Side-chain swaps in a minibinder against a Hahella LuxR-type protein

The binder covers a largely helical, hydrophobic surface, edged with charged residues, on an HTH luxR-type domain-containing protein from Hahella. All structures and binding effects described here come from calculation, not experiment.

Target sequence (possibly one domain of the protein): MVTKGNDLPTVYRSAPAEDDLLPSLARLSGVPISIREAQTIGLWLCGLSAKESSQVLGLSPRTVETYRENIKNKFSITNKIKFFDLLIRNKLHIPLVLMGGSYITEYQSNHQDQPLQATG

Starting 68-residue minibinder: MDFEKVKKEAVEYVKKNNPEYADLAEKALDTMIEYYEKGGPKSSEEFLKAMILVMNFFANAGKGLVSD

Predicted starting complex, target first:
């Protein structure tokens, strides 16, 4: 853990900063959560399948499936509504979706598809 | 950008496609708008994209980590 001091302030009290994401996830799961596992959760919250996530992250689909299996075990996921509610109550969905969205934006700029755009 | 209008439309879309998740989608989007209003993301375009991604997640919930 080496990232410190250069992020936006955590004046929102309940919302973790980006450098607190992995520790916050670990507190919820009770075990360490890797950056790749957090990226996988973020892309899941962004609505991507394992295949789509693998394309965005530059990984194999099998590697993403392994991360998803590890996440399922680490959070003891038996009820997806309770899992998502837990993330939302801790405002972890915000840094997770923003991180996932940045990866999707980078991927889209290289492929010029519009899978998720609804322009206002 | 009128993020409250975007939220209302997104929640309606979730209600039509996956009503079980509509309340949770609304909670998620409400907290995102609060975060934005407190100076969170630097770009309204990036933030709009994030809200749309959340909408799509809840509209299609049941893919990925858990089975239905």
């Amino acid at each position: 853990m080496v990232t410190k001091g250069n992020d936006l302030p955590t004046v929102y009290r309940s919302a973790p900063a980006e450098d607190d994401l992995l520790p916050s996830l670990a507190r919820l799961s009770g075990v360490p959560i890797s950056i790749r596992e957090a990226q996988t959760i973020g892309l899941w919250l962004c609505g991507l399948s394992a295949k789509e996530s693998s394309q965005v992250l530059g990984l194999s689909p099998r590697t993403v499936e392994t991360y998803r299996e590890n996440i399922k075990n680490k959070f003891s996921i038996t009820n997806k509504i309770k899992f998502f509610d837990l993330l939302i109550r801790n405002k972890l969905h915000i840094p997770l979706v923003l991180m996932g969205g940045s990866y999707i934006t980078e991927y889209q700029s290289n492929h010029q598809d519009q899978p998720l755009q609804a322009t206002g | 950008m009128d993020f409250e209008k975007v939220k209302k439309e997104a929640v309606e879309y979730v209600k039509k496609n996956n009503p079980e998740y509509a309340d949770l989608a609304e909670k998620a989007l409400d907290t995102m708008i609060e975060y934005y209003e407190k100076g969170g993301p630097k770009s309204s375009e990036e933030f709009l994209k994030a809200m749309i991604l959340v909408m799509n997640f809840f509209a299609n919930a049941g893919k990925g980590l858990v089975s239905d």

The binder's helix 2 lies along target Asp85, Ile88, His93 and Ile94, while helix 3 covers Leu45 to Gly47, Phe84, Val97 and Ile104. Its loops reach target Lys80 and Ile81. Each round alters the incumbent, the best design so far, and is judged against it.

Round 1. The swap F57W, in helix 3, brings a large predicted loss. The binder's Phe57 rests against target Leu45, Gly47 and Phe84, but with tryptophan the complex cannot be modelled reliably. The larger ring system probably does not fit this site. The starting design remains the incumbent.

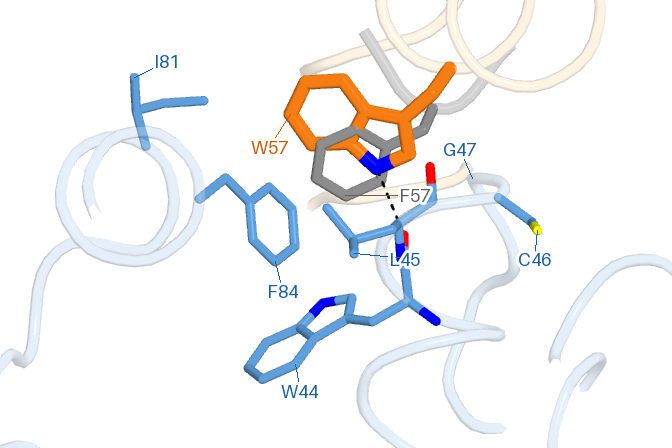
F57W near target Leu45, Gly47 and Phe84, with the old side chain in gray, the new one in orange and target residues in blue. Each close-up shows one of several predicted models, with close polar atoms joined by dashes; some don't hold up in repeat predictions, and the text doesn't count them.

Round 2. With T31S in helix 2 and A61I in a loop, the modelled interaction gets much stronger. Serine keeps threonine's hydrogen bond to target His93. Ala61 has no lasting contact, whereas isoleucine reaches target Lys80 and Phe84. The binder also repositions, its Lys27 forming a salt bridge with target Asp85 and its Val66 meeting Gly47. New hydrophobic burial at position 61 is a plausible cause, though neither swap is tested alone. Both are carried forward.

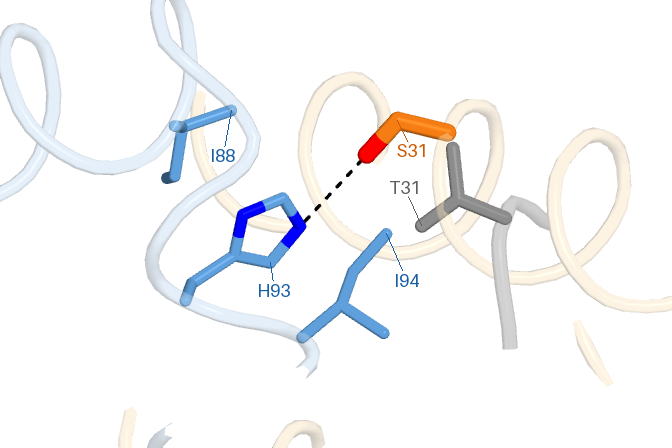
T31S beside target Ile88, His93 and Ile94.

Round 3. The pair L24V and V66H underperforms by a wide margin in silico. Leu24, in helix 2, lies against target Asp85 and Ile88, while the shorter valine only grazes Ile88. In the C-terminal loop, histidine gives up Val66's contact with target Gly47. Either loss of packing could account for the result, and neither swap is kept.

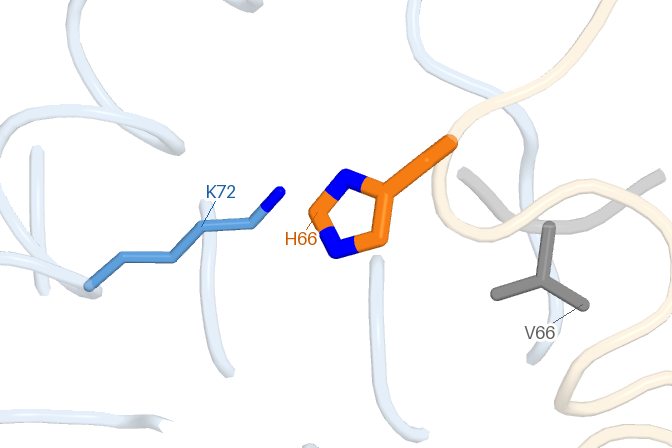
V66H near target Lys72, with the old binder superimposed on the new pose.

Round 4. S31D is predicted to be harmful. Aspartate touches target Lys91 but loses the hydrogen bond to His93, and the binder settles differently. Its Ala28 and Tyr35 gain contacts with target His93 and Ala15, respectively, but Leu24 leaves Asp85 and Lys27 leaves both Asp85 and Ile88. A neutral hydroxyl appears to suit this spot better than a carboxylate, even with a lysine nearby. Ser31 stays.

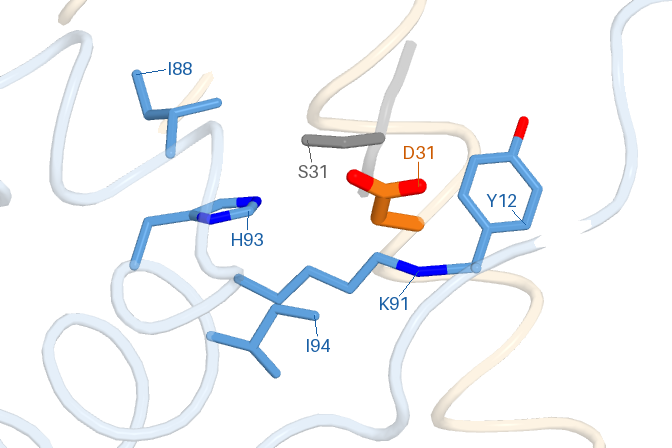
S31D among target Ile88, Lys91, His93 and Ile94.

Round 5. Combining A28S with P41W produces a large predicted loss. Ala28, in helix 2, sits against target Ile88 and hydrogen-bonds to His93 through its backbone, while the loop residue Pro41 just brushes target Ser14. The variant has no dependable binding geometry. A hydroxyl may be unwelcome beside Ile88, or the loop may need proline's rigidity. Both swaps are dropped.

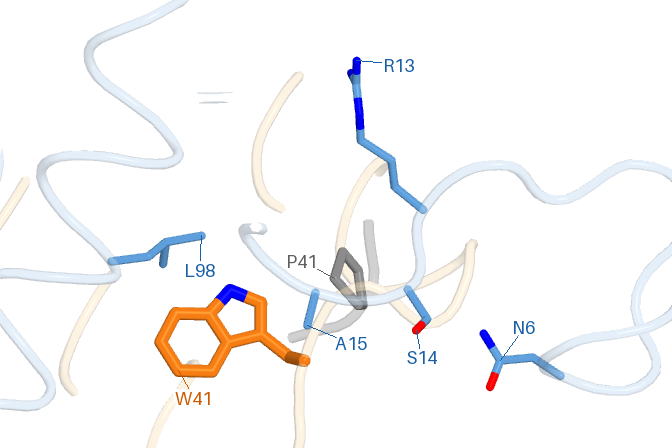
P41W near target Arg13, Ser14 and Ala15.

Round 6. L53F, in helix 3, leaves the modelled interaction about the same. Leucine contacts target Cys46, and phenylalanine extends to Gly101 and Ile104 as well. The ring is accommodated, but its wider reach brings no evident benefit, so the incumbent keeps Leu53.

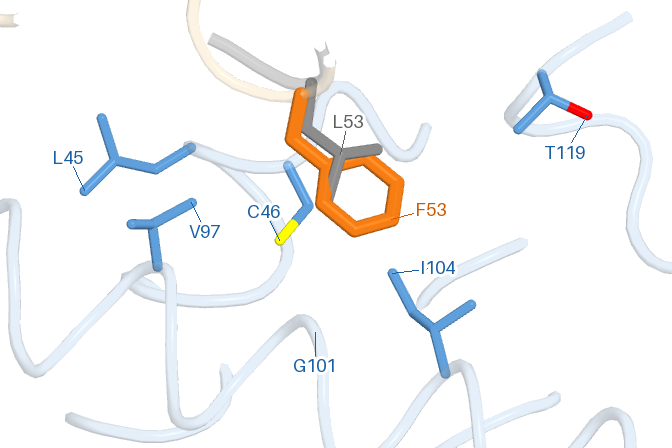
L53F beside target Cys46, Gly101 and Ile104.

Round 7. F57M yields a predicted gain. Methionine retains phenylalanine's contacts with target Leu45, Gly47 and Phe84 and exchanges Trp44 for Cys46, while the binder's Val66 loses touch with Gly47. Together with round 1, this suggests that a slender, flexible hydrophobic chain follows the surface better than a rigid ring. Met57 joins Ser31 and Ile61 in the incumbent.

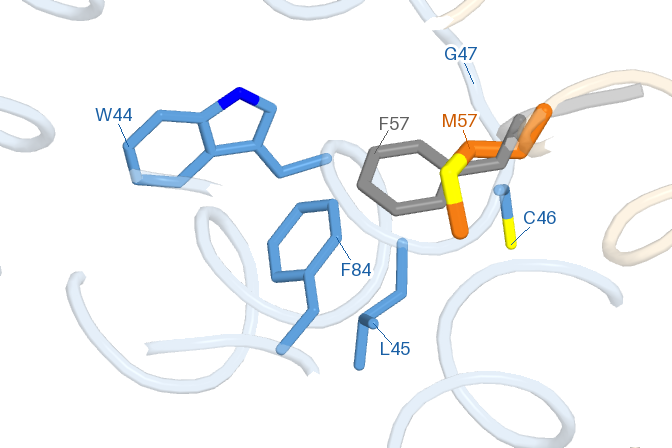
F57M against target Trp44, Leu45, Cys46, Gly47 and Phe84.

Round 8. After Y35M, in helix 2, the modelled interaction gets much weaker. Tyrosine lies across target Ala15 and Ile94, and without it no trustworthy complex emerges. Its broad, flat ring, or perhaps its hydroxyl, seems to supply something that methionine cannot. The swap from aromatic to flexible that helps at position 57 does not transfer here, and Tyr35 is retained.

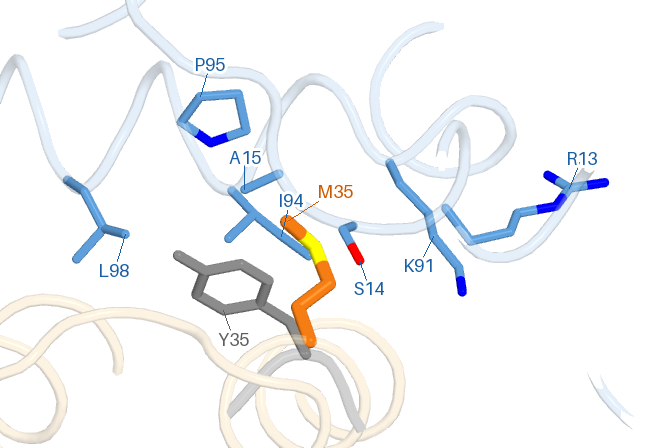
Y35M near target Ala15, Ile94 and Leu98, with the variant superimposed on the earlier design's pose.

Round 9. Two swaps in helix 3, E46R and N56L, are together predicted to be very harmful. Neither original residue holds a stable contact with the target. Arginine adds a hydrogen bond to target Ser102 and leucine skims Thr119, so the contacts do not explain the loss. The incumbent is unchanged.

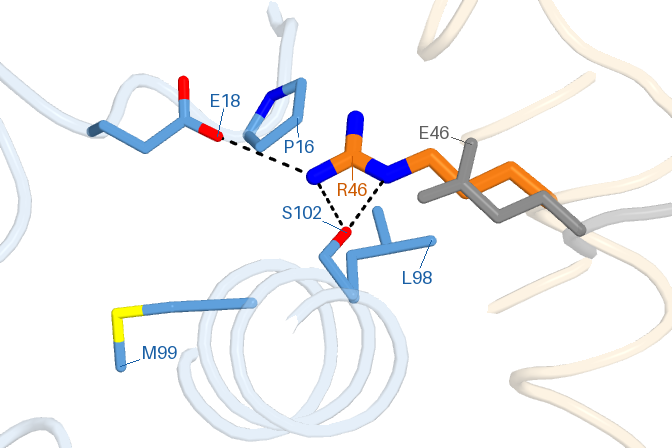
E46R near target Leu98, Met99 and Ser102.

Round 10. A variant carrying L24R and M57W underperforms severely in silico. It replaces the leucine against target Asp85 and Ile88 and the methionine over Leu45 to Gly47 and Phe84, and its placement becomes uncertain. Tryptophan at position 57 is already damaging in round 1 and may suffice here, so little can be concluded about Arg24. Neither is adopted.

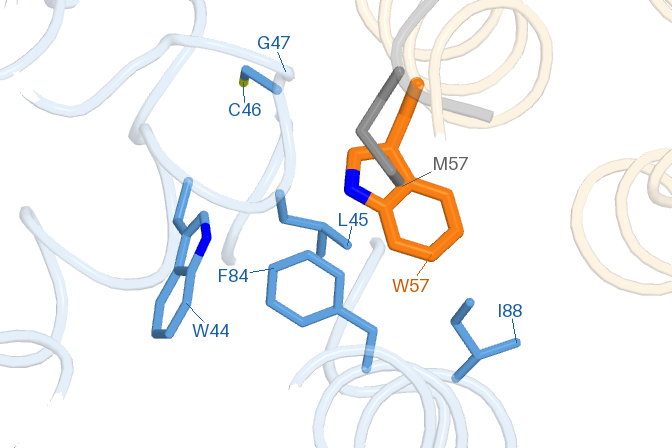
M57W beside target Leu45, Cys46, Gly47 and Phe84.

Round 11. S31R with E34S, both in helix 2, gives a large predicted loss. In the incumbent, Ser31 hydrogen-bonds to target His93 and touches Lys91, with which Glu34 forms a salt bridge. The variant cannot be docked with confidence. Removing the acid while adding a long positive side chain plausibly turns attraction to Lys91 into repulsion, though the two effects are not separated. Ser31 and Glu34 stay.

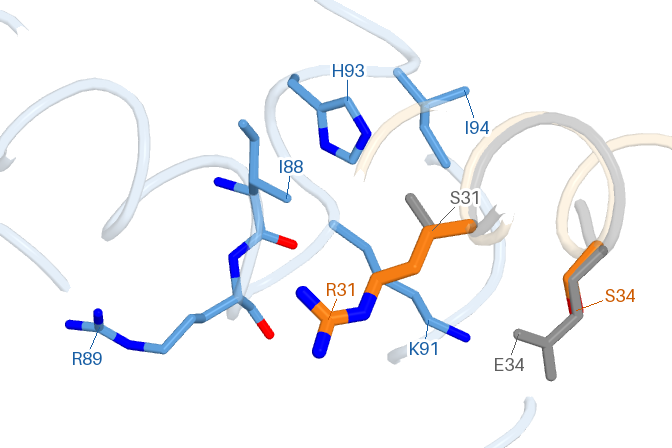
S31R and E34S near target Lys91 and His93, with the variant superimposed on the earlier design's pose.

Round 12. L65K is predicted to be harmless, though no improvement. This loop leucine makes only glancing contact with the target's terminal Gly120, and lysine finds no regular partner. The position appears peripheral enough to accept a charge. The incumbent keeps leucine.

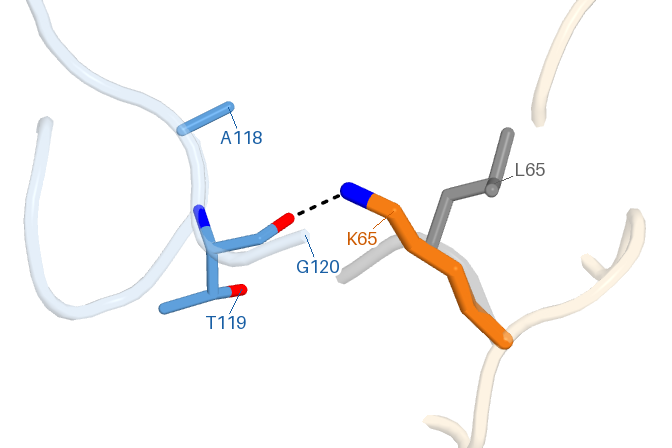
L65K near target Ala118, Thr119 and Gly120.

Round 13. L53F, now made alongside Met57, results in a predicted loss. Leucine here already reaches target Cys46 and Ile104. Phenylalanine adds Gly101, but the binder moves on the target. Position 57 is one helical turn away and now also touches Cys46, so the ring may fit less easily than in round 6. Leu53 remains.

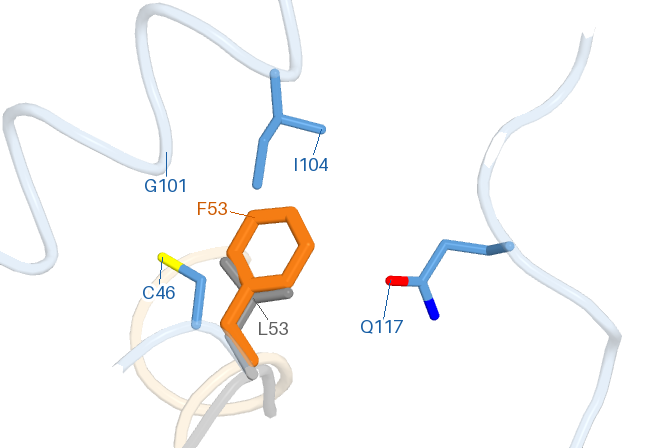
L53F beside target Cys46, Gly101 and Ile104.

Round 14. K27L, in helix 2, makes no appreciable difference in silico. In this incumbent, Lys27 leans on target Ile88 without the salt bridge seen in round 2. Leucine preserves that contact and adds Arg89. An aliphatic stretch of side chain seems sufficient here, with or without a charge, and the swap is not carried forward.

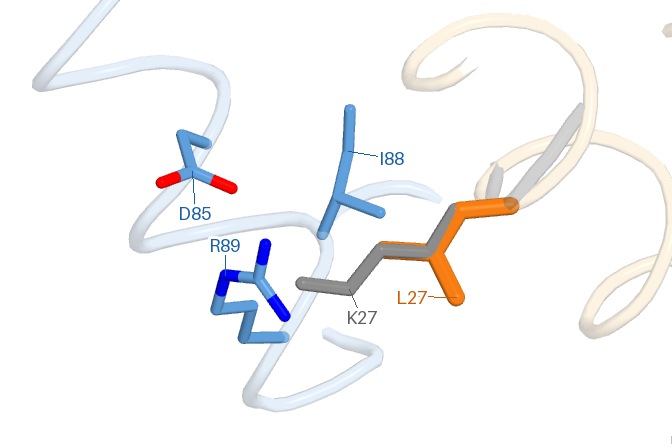
K27L near target Asp85, Ile88 and Arg89.

Round 15. K27L and L53F together perform on a par with the incumbent in silico. Leu27 stays against target Ile88, Phe53 adds Gly101 to the contacts with Cys46 and Ile104, and the binder's Met32 meets target His93. The loss of round 13 does not recur, so any cost of Phe53 seems to depend on context. The pair is set aside.

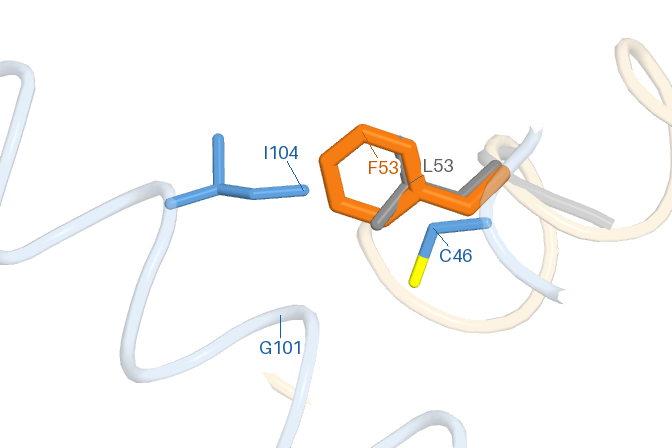
L53F with target Cys46, Gly101 and Ile104.

Round 16. The modelled interaction gets far weaker with A28F and A50M. Ala28 nestles against target Ile88 and His93, while Ala50, in helix 3, lightly touches Val97 and Leu98. Enlarging both leaves no credible bound arrangement. Either side chain could hold the helices away from the target, and both alanines are kept.

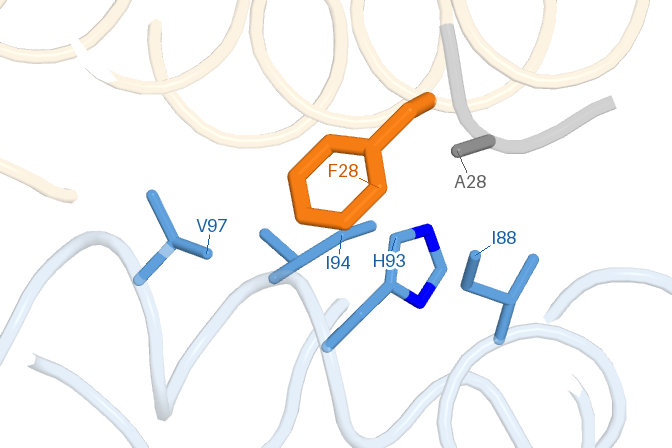
A28F among target Ile88, His93, Ile94 and Val97.

Round 17. A28L paired with L65Y also shows a large predicted loss. The contacts of Ala28 with target Ile88 and His93, and the faint one of Leu65 with Gly120, give way to an unreliable model. Because position 65 tolerates lysine, crowding at position 28 is the likelier cause, although tyrosine is not tested alone. The incumbent stands.

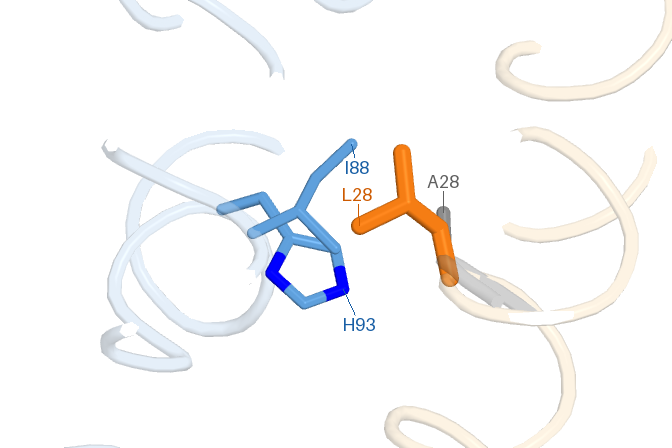
A28L beside target Ile88 and His93, with the variant superimposed on the earlier design's pose.

Round 18. E46N and D68N in combination are predicted to be strongly harmful. Position 46 stays clear of the target with either residue. The binder's terminal Asp68 forms a salt bridge with target Lys80, whereas neutral asparagine only brushes Lys72 and Lys80. The lost charge pair is the visible explanation, but round 9 also replaces Glu46 and fares poorly, so that acid may matter indirectly. Both acids are retained.

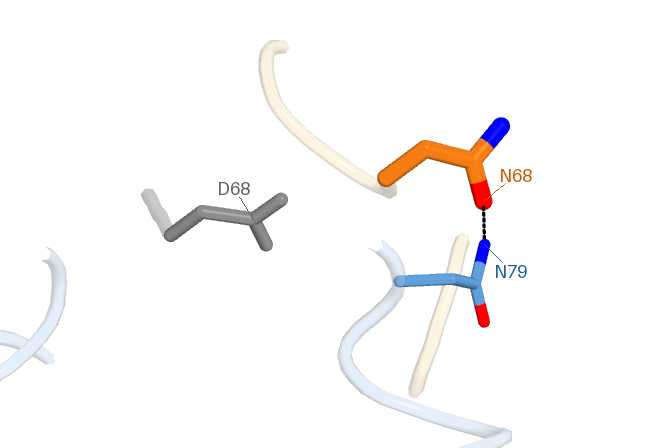
D68N near target Asn79, with the old binder superimposed on the new pose.

Round 19. Y21F with M57F underperforms markedly in silico. At loop position 21, phenylalanine contacts target Ile81 just as tyrosine does. Phe57 trades target Cys46 for Trp44, and the binder's Leu53 loses Ile104. Undoing the gain of round 7 probably explains part of the loss, and the missing tyrosine hydroxyl may add to it, though the contacts show no role for that group. Neither swap is kept.

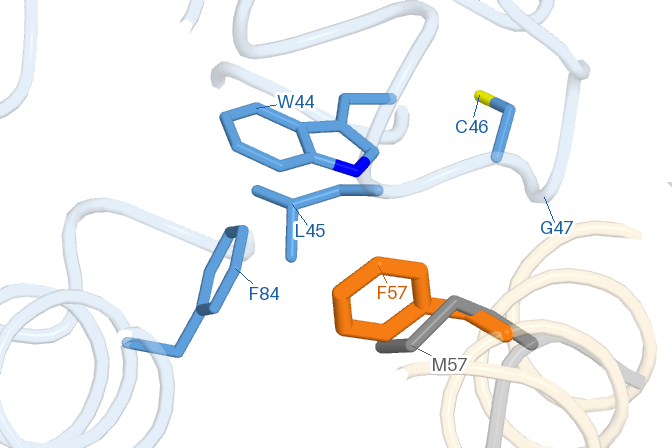
M57F against target Trp44, Leu45, Cys46, Gly47 and Phe84.

The best design overall is the incumbent from round 7, carrying T31S, F57M and A61I. It far outperforms the starting design in silico, and its interface is predicted with confidence.

Final sequence: MDFEKVKKEAVEYVKKNNPEYADLAEKALDSMIEYYEKGGPKSSEEFLKAMILVMNMFANIGKGLVSD

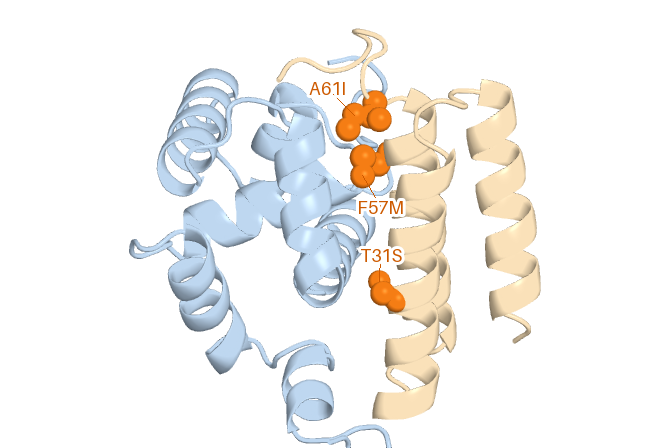
The final complex, with the target in pale blue, the binder in pale orange and side chains that differ from the start as orange spheres.

The predictions favor a closely fitted hydrophobic center on this target. In the binder, that means flexible Met57 over target Leu45 to Gly47 and Phe84, and aromatic Tyr35 over Ala15 and Ile94. Leucine is sufficient at position 53, against target Cys46 and Ile104. Ile61 against target Lys80, Ile81 and Phe84, Leu24 against Ile88, and a small Ala28 beside Ile88 and His93 also appear favored, although that evidence comes from paired swaps. The binder's Tyr21, Val54 and Phe58 complete the cover of target Ile81, Val97 and Ile88, respectively, but are never varied alone.

Around that center, the models favor a small hydroxyl side chain at binder position 31 for target His93, and probably acids at 34 and 68 for target Lys91 and Lys80. Positions 27 and 65 allow some freedom. The predictions argue against tryptophan at 57, methionine at 35 and aspartate at 31, and more tentatively against bulk at 28 or replacing Glu46. Added contacts alone, as with Phe53, do not ensure stronger predicted binding.